How does a binder grip the face of a β-sheet where greasy and charged side chains lie side by side? It has to cover the nonpolar surface while leaving the charges beside it either a partner or access to water. That is the problem posed by this site on the iron donor protein CyaY from Myxococcia.

The target sequence: MEEKVYRQLVDQAFARIDAAFEDADPDLAESALSQGTLTVTFNNRLRLIISPQTPVRQIWVAFRDRAWHLDHQADTGSWVDDRGQGVELYRLVEQLAHEQAGLQIRV

The starting binder, a nanobody: QVQLQESGGGLVQAGGSLRLSCAASGTFSIIHFMGWYRQAPGKERELVAGILRDGRIIYADSVKGRFTISRDNAKNTVYLQMNSLKPEDTAVYYCAVMGIAADSDGVPDIYWGQGTQVTVSS

Computed backbone of the complex, before any changes:
Amino acid sequence: MEEKVYRQLVDQAFARIDAAFEDADPDLAESALSQGTLTVTFNNRLRLIISPQTPVRQIWVAFRDRAWHLDHQADTGSWVDDRGQGVELYRLVEQLAHEQAGLQIRV
Amino acid sequence: QVQLQESGGGLVQAGGSLRLSCAASGTFSIIHFMGWYRQAPGKERELVAGILRDGRIIYADSVKGRFTISRDNAKNTVYLQMNSLKPEDTAVYYCAVMGIAADSDGVPDIYWGQGTQVTVSS
């Protein structure tokens, strides 16, 4: 994948996630972009960290003691972990927002 | 709060070498990732080299074969050996850790150093 294409896909993914929290109650969760990293802070003070990793053409996600390295799936437009665990970026964000803050968001 | 401090930057002729070091003022209970980023004026910060929690090492294509990342496990210190430097390597180099600091109540974050300037003259 060319770096320009990868960058466009990451920008689209980050904009999509940021928009989902823009419509949500900011007292429950808030997203912020800084230095290329997207952070979602939940009202329990836990953070979801979402970072591009250009050399491997991945998006990396960390939450608590877990981390995922996600590959883009051109046929679905999804981002799926590289360890075959079936973890997908947008569903993970929805799940964590619900579990941590009681939010029902659609990414 | 844990702070990262880079050292080893400077001015060097093309073809030369530099070794960067990054030291932490505290400890991490979990390190998901540690590594080096760089940022040239007017450009976005980009990953140069990193070590993942499972021990996998990654490099940007532009530095493969020239740069070597290593770590001192006992001191949580990460190094970047930069050989065969080129003018396009000129940037501010940042140490970064994505993880959980021991004093953070289990809250993950990304920690950045203040940066060290590397300037490669032709």
């Amino acid at each position: 994948m060319e770096e320009k294409v990868y960058r466009q896909l990451v920008d689209q993914a980050f904009a999509r996630i940021d928009a989902a929290f823009e419509d949500a109650d900011p007292d429950l969760a808030e997203s912020a972009l800084s230095q290329g990293t997207l952070t979602v802070t939940f009202n329990n003070r836990l953070r979801l960290i979402i970072s591009p990793q250009t050399p491997v053409r991945q998006i990396w996600v960390a939450f608590r003691d877990r981390a995922w390295h996600l590959d883009h799936q051109a046929d679905t437009g999804s981002w799926v972990d590289d360890r075959g665990q079936g973890v997908e970026l947008y569903r993970l964000v929805e799940q964590l927002a619900h579990e941590q803050a009681g939010l029902q968001i659609r990414v | 709060q844990v702070q990262l401090q880079e050292s080893g930057g400077g001015l060097v002729q093309a073809g030369g070498s530099l070794r960067l070091s990054c030291a932490a003022s505290g400890t991490f209970s979990i390190i998901h990732f540690m590594g080096w980023y760089r940022q040239a004026p007017g450009k976005e910060r980009e990953l140069v080299a990193g070590i993942l929690r499972d021990g996998r090492i990654i490099y940007a294509d532009s530095v493969k074969g020239r740069f070597t990342i290593s770590r001192d496990n006992a001191k949580n210190t990460v190094y970047l050996q930069m050989n065969s430097l080129k003018p396009e390597d000129t940037a501010v180099y940042y140490c970064a850790v994505m993880g959980i600091a021991a004093d953070s109540d289990g809250v993950p974050d990304i920690y950045w150093g203040q940066g060290t300037q590397v300037t490669v003259s032709s």

All structures and binding effects here are computed predictions about the interface, not measurements. Residues are numbered sequentially along each chain, not by an antibody scheme. Each mutant is built on the running best and compared with it.

What does threonine in place of Ile58 do in the binder's CDR2 loop? Predicted affinity falls. Isoleucine rests against the target's Val56 and Trp60, whereas the mutant cannot be placed with confidence. Threonine is also branched but is smaller and more polar, so it probably suits this oily patch less well.

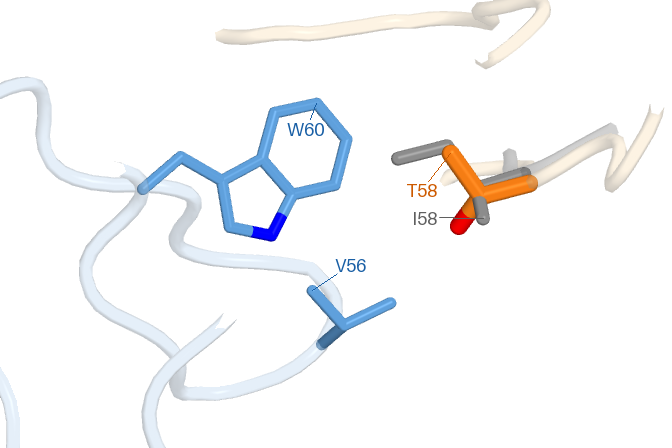
Threonine in place of Ile58 near the target's Val56 and Trp60, with the old side chain gray, the new one orange and target residues blue. Throughout, dashed lines are the polar contacts of just the one model drawn; the text counts only contacts that most of the models share.

How about serine in place of Arg56, in the same loop? This is predicted to weaken binding. Arginine makes a hydrogen bond to the target's His69 and a salt bridge to its Asp82. The mutant's position is uncertain, but a short, neutral serine seems unlikely to replace either link.

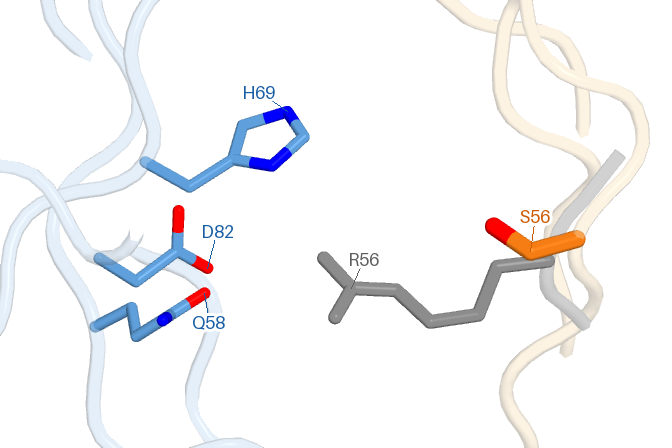
Serine in place of Arg56, with the target's Gln58, His69 and Asp82.

What happens in CDR1 with phenylalanine in place of His32 and leucine in place of Phe33? Predicted affinity rises, and this mutant becomes the running best. Phe32 covers the same target residues as histidine (Ala62, Asp65, Arg66 and Ala67) but gives up a hydrogen bond to the backbone of the target's Arg64. Leu33 keeps the contact with the target's Trp60.

Elsewhere, the binder's Arg56 loses both its polar links, and its Met98 leaves the target's Ala62. A better nonpolar fit in CDR1 may outweigh these losses, though neither mutation can be credited alone.

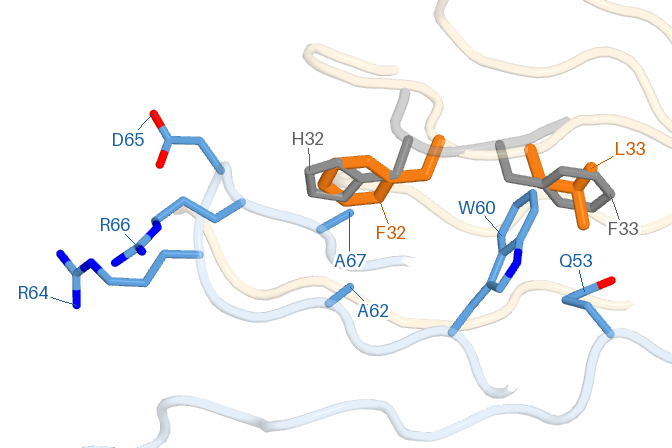
Phenylalanine in place of His32 and leucine in place of Phe33, with the target's Gln53, Trp60, Ala62, Arg64, Asp65, Arg66 and Ala67.

What comes of leucine in place of Arg53 in CDR2, together with phenylalanine in place of Val107 in CDR3? Predicted affinity falls sharply. Beforehand, Arg53 only grazes the target's Asp65, and Val107 lies against the target's Arg47. The mutant has no reliable modelled arrangement, so the cause could be the lost charge, the bulky ring or both.

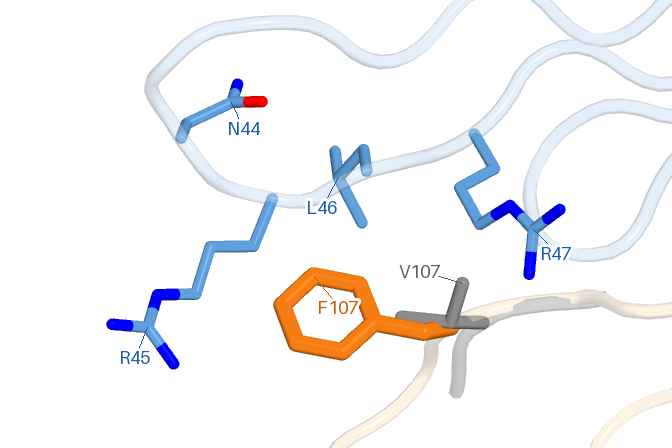
Phenylalanine in place of Val107, with the target's Asn44, Arg45, Leu46 and Arg47.

How does lysine in place of Leu52 fare in CDR2? It is predicted to weaken binding. Lysine meets the target's Trp60 as leucine does, presumably through its hydrocarbon stem, but the binder's Ile58 loses its hold on that ring. The cost may lie in disturbing this neighbor.

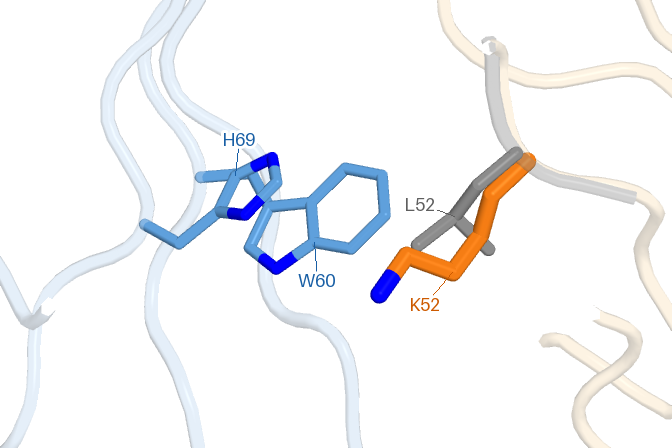
Lysine in place of Leu52, with the target's Trp60 and His69.

And tyrosine in place of Asp54, further along CDR2? Predicted affinity drops steeply, and the binder's placement becomes uncertain. Aspartate makes only glancing contact with the target's Arg83, too little to explain the result. Losing a negative charge near that arginine might contribute.

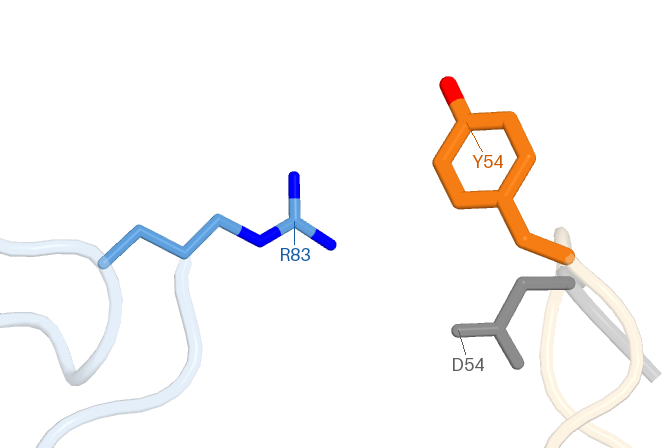
Tyrosine in place of Asp54, with the target's Arg83.

What is the effect of leucine in place of Tyr59, at the end of CDR2? Predicted affinity is about the same, and the mutation is not kept. Both side chains merely brush the target's Pro55, which suggests that this position contributes little to the interface.

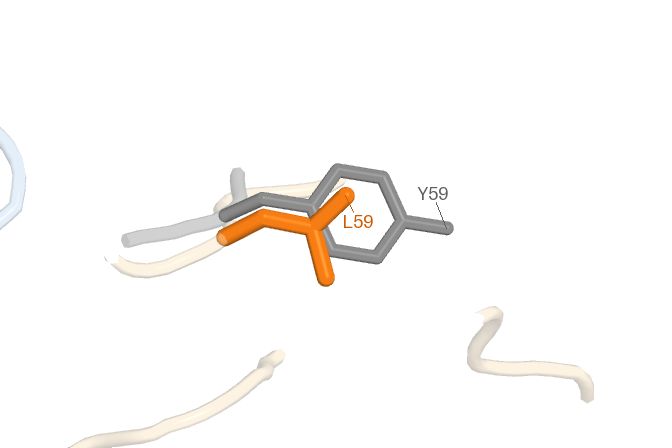
Leucine in place of Tyr59, with no target residue close enough to be drawn.

What about serine in place of Ile110, in CDR3? It is predicted to weaken binding greatly. Isoleucine sits on the target's Thr37 and Ile49, while the serine mutant finds no dependable position. A small hydroxyl side chain is probably poor cover for this part of the sheet.

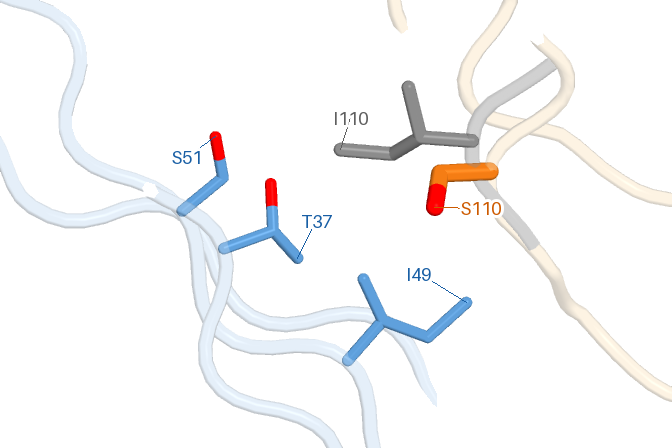
Serine in place of Ile110, with the target's Thr37, Ile49 and Ser51.

How does the binder respond to histidine in place of Arg53? Its predicted affinity falls. A faint contact with the target's Asp65 gives way to a faint one with its His69, which explains little. Both mutants that remove this arginine do worse, so longer-range attraction to the target's Asp65 may matter.

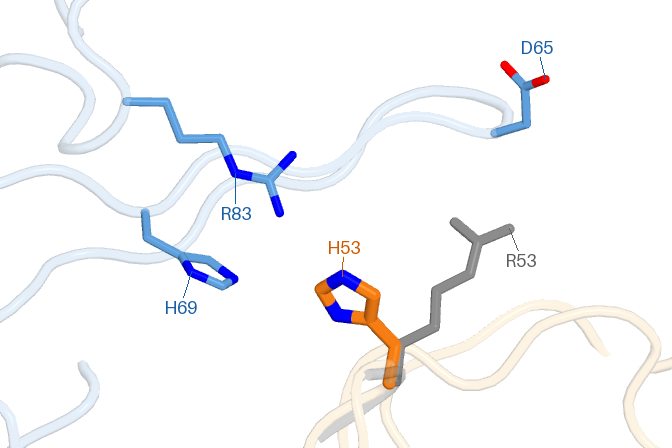
Histidine in place of Arg53, with the target's Asp65, His69 and Arg83.

What follows from alanine in place of Pro108, in CDR3? Predicted affinity rises sharply, making this the new running best. Proline leans on the target's Ile49, whereas alanine settles against its Phe63 and Arg64.

The binder's neighboring residues change partners too. Met98 regains the target's Ala62 and Ile100 meets the target's Arg64 and Asp65, although Ile110 slips off the target's Thr37. Proline restricts the backbone, so removing it plausibly lets the whole loop fit better.

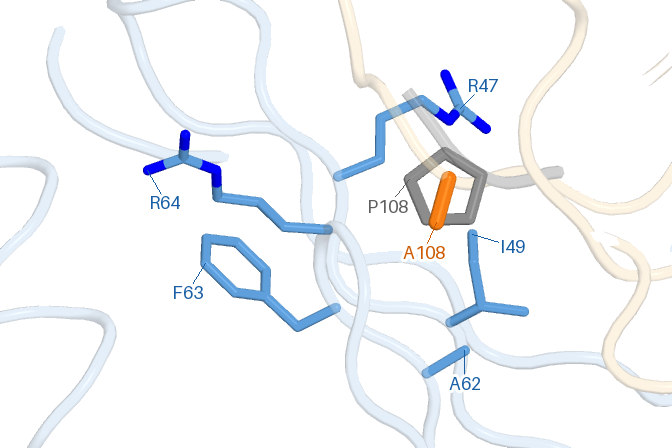
Alanine in place of Pro108, with the target's Arg47, Ile49, Ala62, Phe63 and Arg64.

What does valine in place of Ile100 do in the same loop? It is predicted to strengthen binding and is carried forward. Isoleucine presses on the target's Arg64 and Asp65, while valine, one carbon smaller, just skims Arg64. Reduced contact does not itself explain a gain, but a smaller greasy group may crowd this charged target loop less.

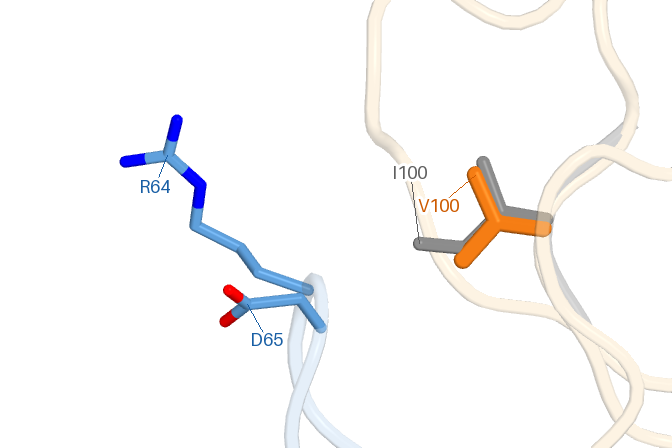
Valine in place of Ile100, with the target's Arg64 and Asp65.

What if the binder has proline in place of Leu52 and valine in place of Ala108? Predicted affinity hardly moves, so the running best stands. Proline retains the contact with the target's Trp60. Valine keeps the target's Ala62 and Phe63 and trades its Arg64 for Ile49, while the binder's Met98 loses Ala62. The mutations may each be neutral, or they may cancel.

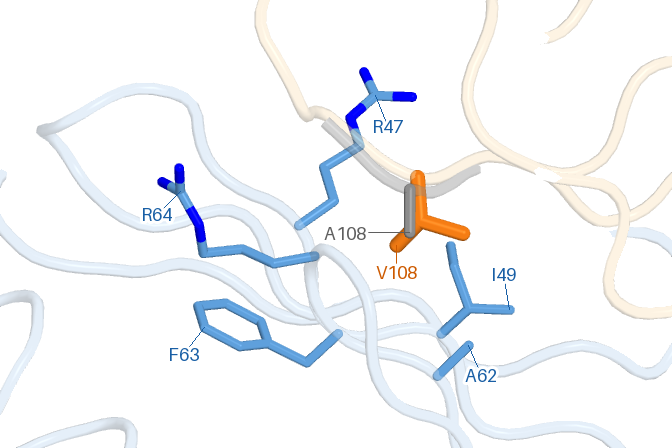
Valine in place of Ala108, with the target's Arg47, Ile49, Ala62, Phe63 and Arg64.

How do tryptophan in place of Phe32 and tyrosine in place of Leu52 fare together? The pair is predicted to weaken binding. Trp32 exchanges the target's Ala62 for Trp60 and forms a hydrogen bond to the target's Arg64 backbone. Tyr52 leaves the target's Trp60 for its His69 and Gln53, making a hydrogen bond to the latter.

The binder's Asp54 and Arg56 gain salt bridges, and its Met98 reaches the target's Trp60. However, its Leu33 loses that ring, and its Tyr37 loses a hydrogen bond to the target's Gln53. The larger side chains may displace interactions worth more than those they add.

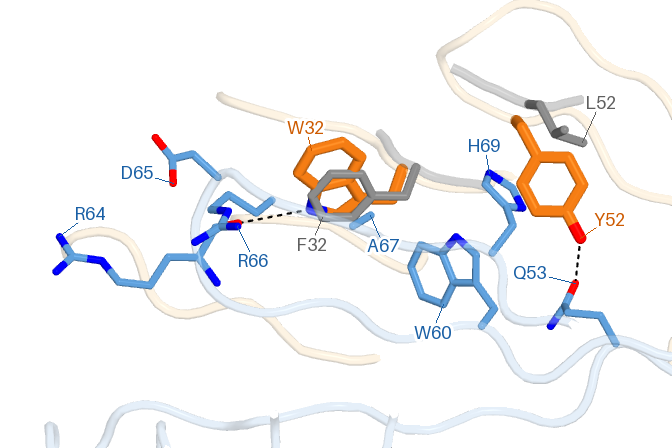
Tryptophan in place of Phe32 and tyrosine in place of Leu52, with the target's Gln53, Trp60, Arg64, Asp65, Arg66, Ala67 and His69.

What about phenylalanine in place of Ile110? Predicted affinity holds roughly level, and isoleucine stays. In the running best, isoleucine again touches the target's Thr37 and Ile49, and the ring keeps both and adds Ser51. The binder's Met98 gains the target's Ile49 and Trp60, while its Ile58 loses the target's Val56. Given the serine result, nonpolar character seems to matter more here than exact shape.

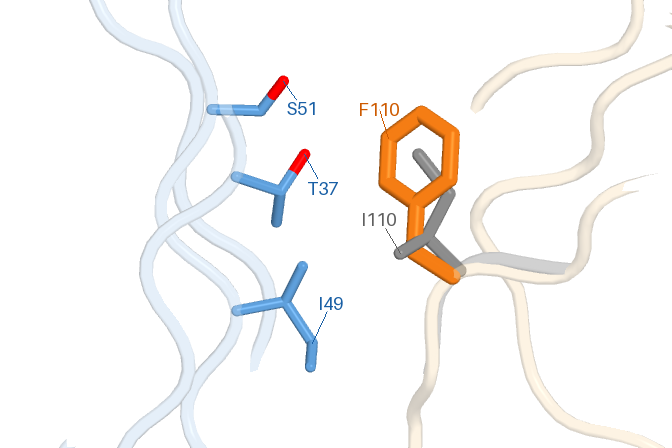
Phenylalanine in place of Ile110, with the target's Thr37, Ile49 and Ser51.

What does lysine in place of Leu52 do in the present running best? Predicted binding is essentially unchanged, and leucine is retained. Either side chain touches the target's Trp60, and this time the binder's Ile58 keeps its contact. That supports the idea that the earlier penalty depends on the surrounding fit.

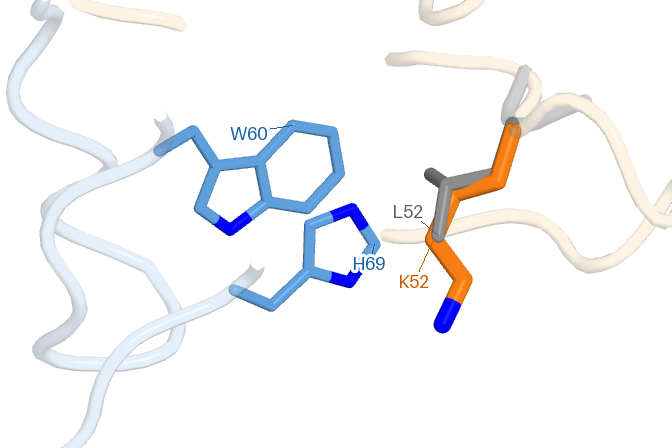
Lysine in place of Leu52, with the target's Trp60 and His69.

What happens with asparagine in place of Ile30, in CDR1? Predicted affinity falls a long way. Isoleucine lies against the target's Asp65, which asparagine scarcely reaches, and the binder's Ile58 also loses the target's Val56. A polar group might seem a natural partner for aspartate, but isoleucine may help seat the binder as a whole.

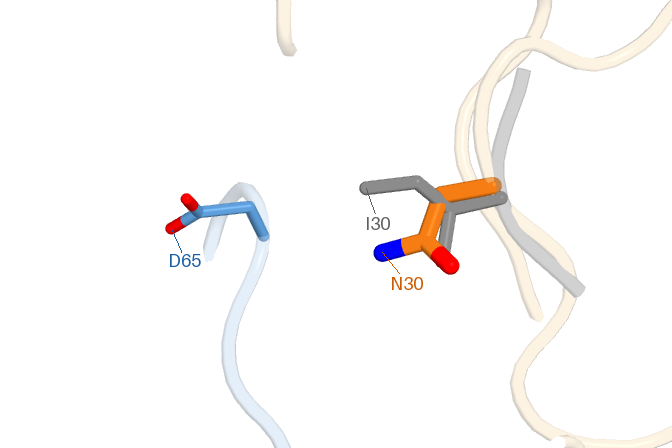
Asparagine in place of Ile30, with the target's Asp65.

The best design overall has phenylalanine in place of His32, leucine in place of Phe33, valine in place of Ile100 and alanine in place of Pro108. Its predicted affinity is far above that of the start, and its interface is modelled with confidence.

Its sequence: QVQLQESGGGLVQAGGSLRLSCAASGTFSIIFLMGWYRQAPGKERELVAGILRDGRIIYADSVKGRFTISRDNAKNTVYLQMNSLKPEDTAVYYCAVMGVAADSDGVADIYWGQGTQVTVSS

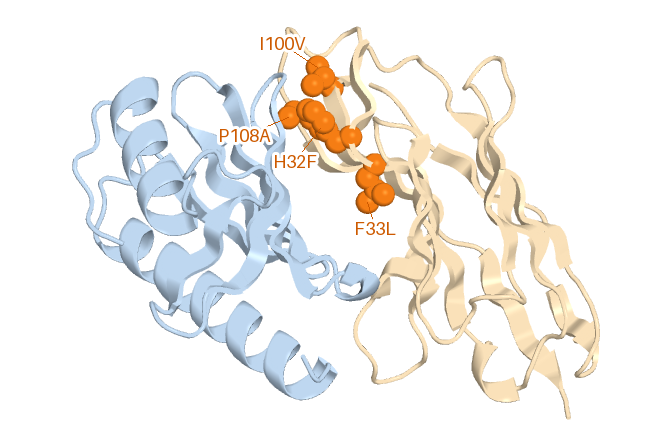
The final complex, with the target pale blue, the binder pale orange and side chains that differ from the start as orange spheres.

The predictions favor a binder that lays nonpolar side chains across this sheet. The binder's Leu33, Leu52 and Ile58 gather around the target's Trp60, its Phe32 covers the target's Ala62 and Asp65 to Ala67, and its Ile30 rests on Asp65. In CDR3, they favor compact residues at 100 and 108, and a substantial hydrophobic one at 110, over the target's Thr37 and Ile49. Polar links complete the interface, though no mutant tests them directly: the binder's Tyr37, Arg45 and Asp109 pair with the target's Gln53, Gln35 and Arg47, respectively.

The predictions argue against small polar residues at binder positions 30, 58 and 110, proline at 108, and enlarging 32 and 52 together. They also favor keeping CDR2's charged Arg53, Asp54 and Arg56, even where their direct contacts look slight.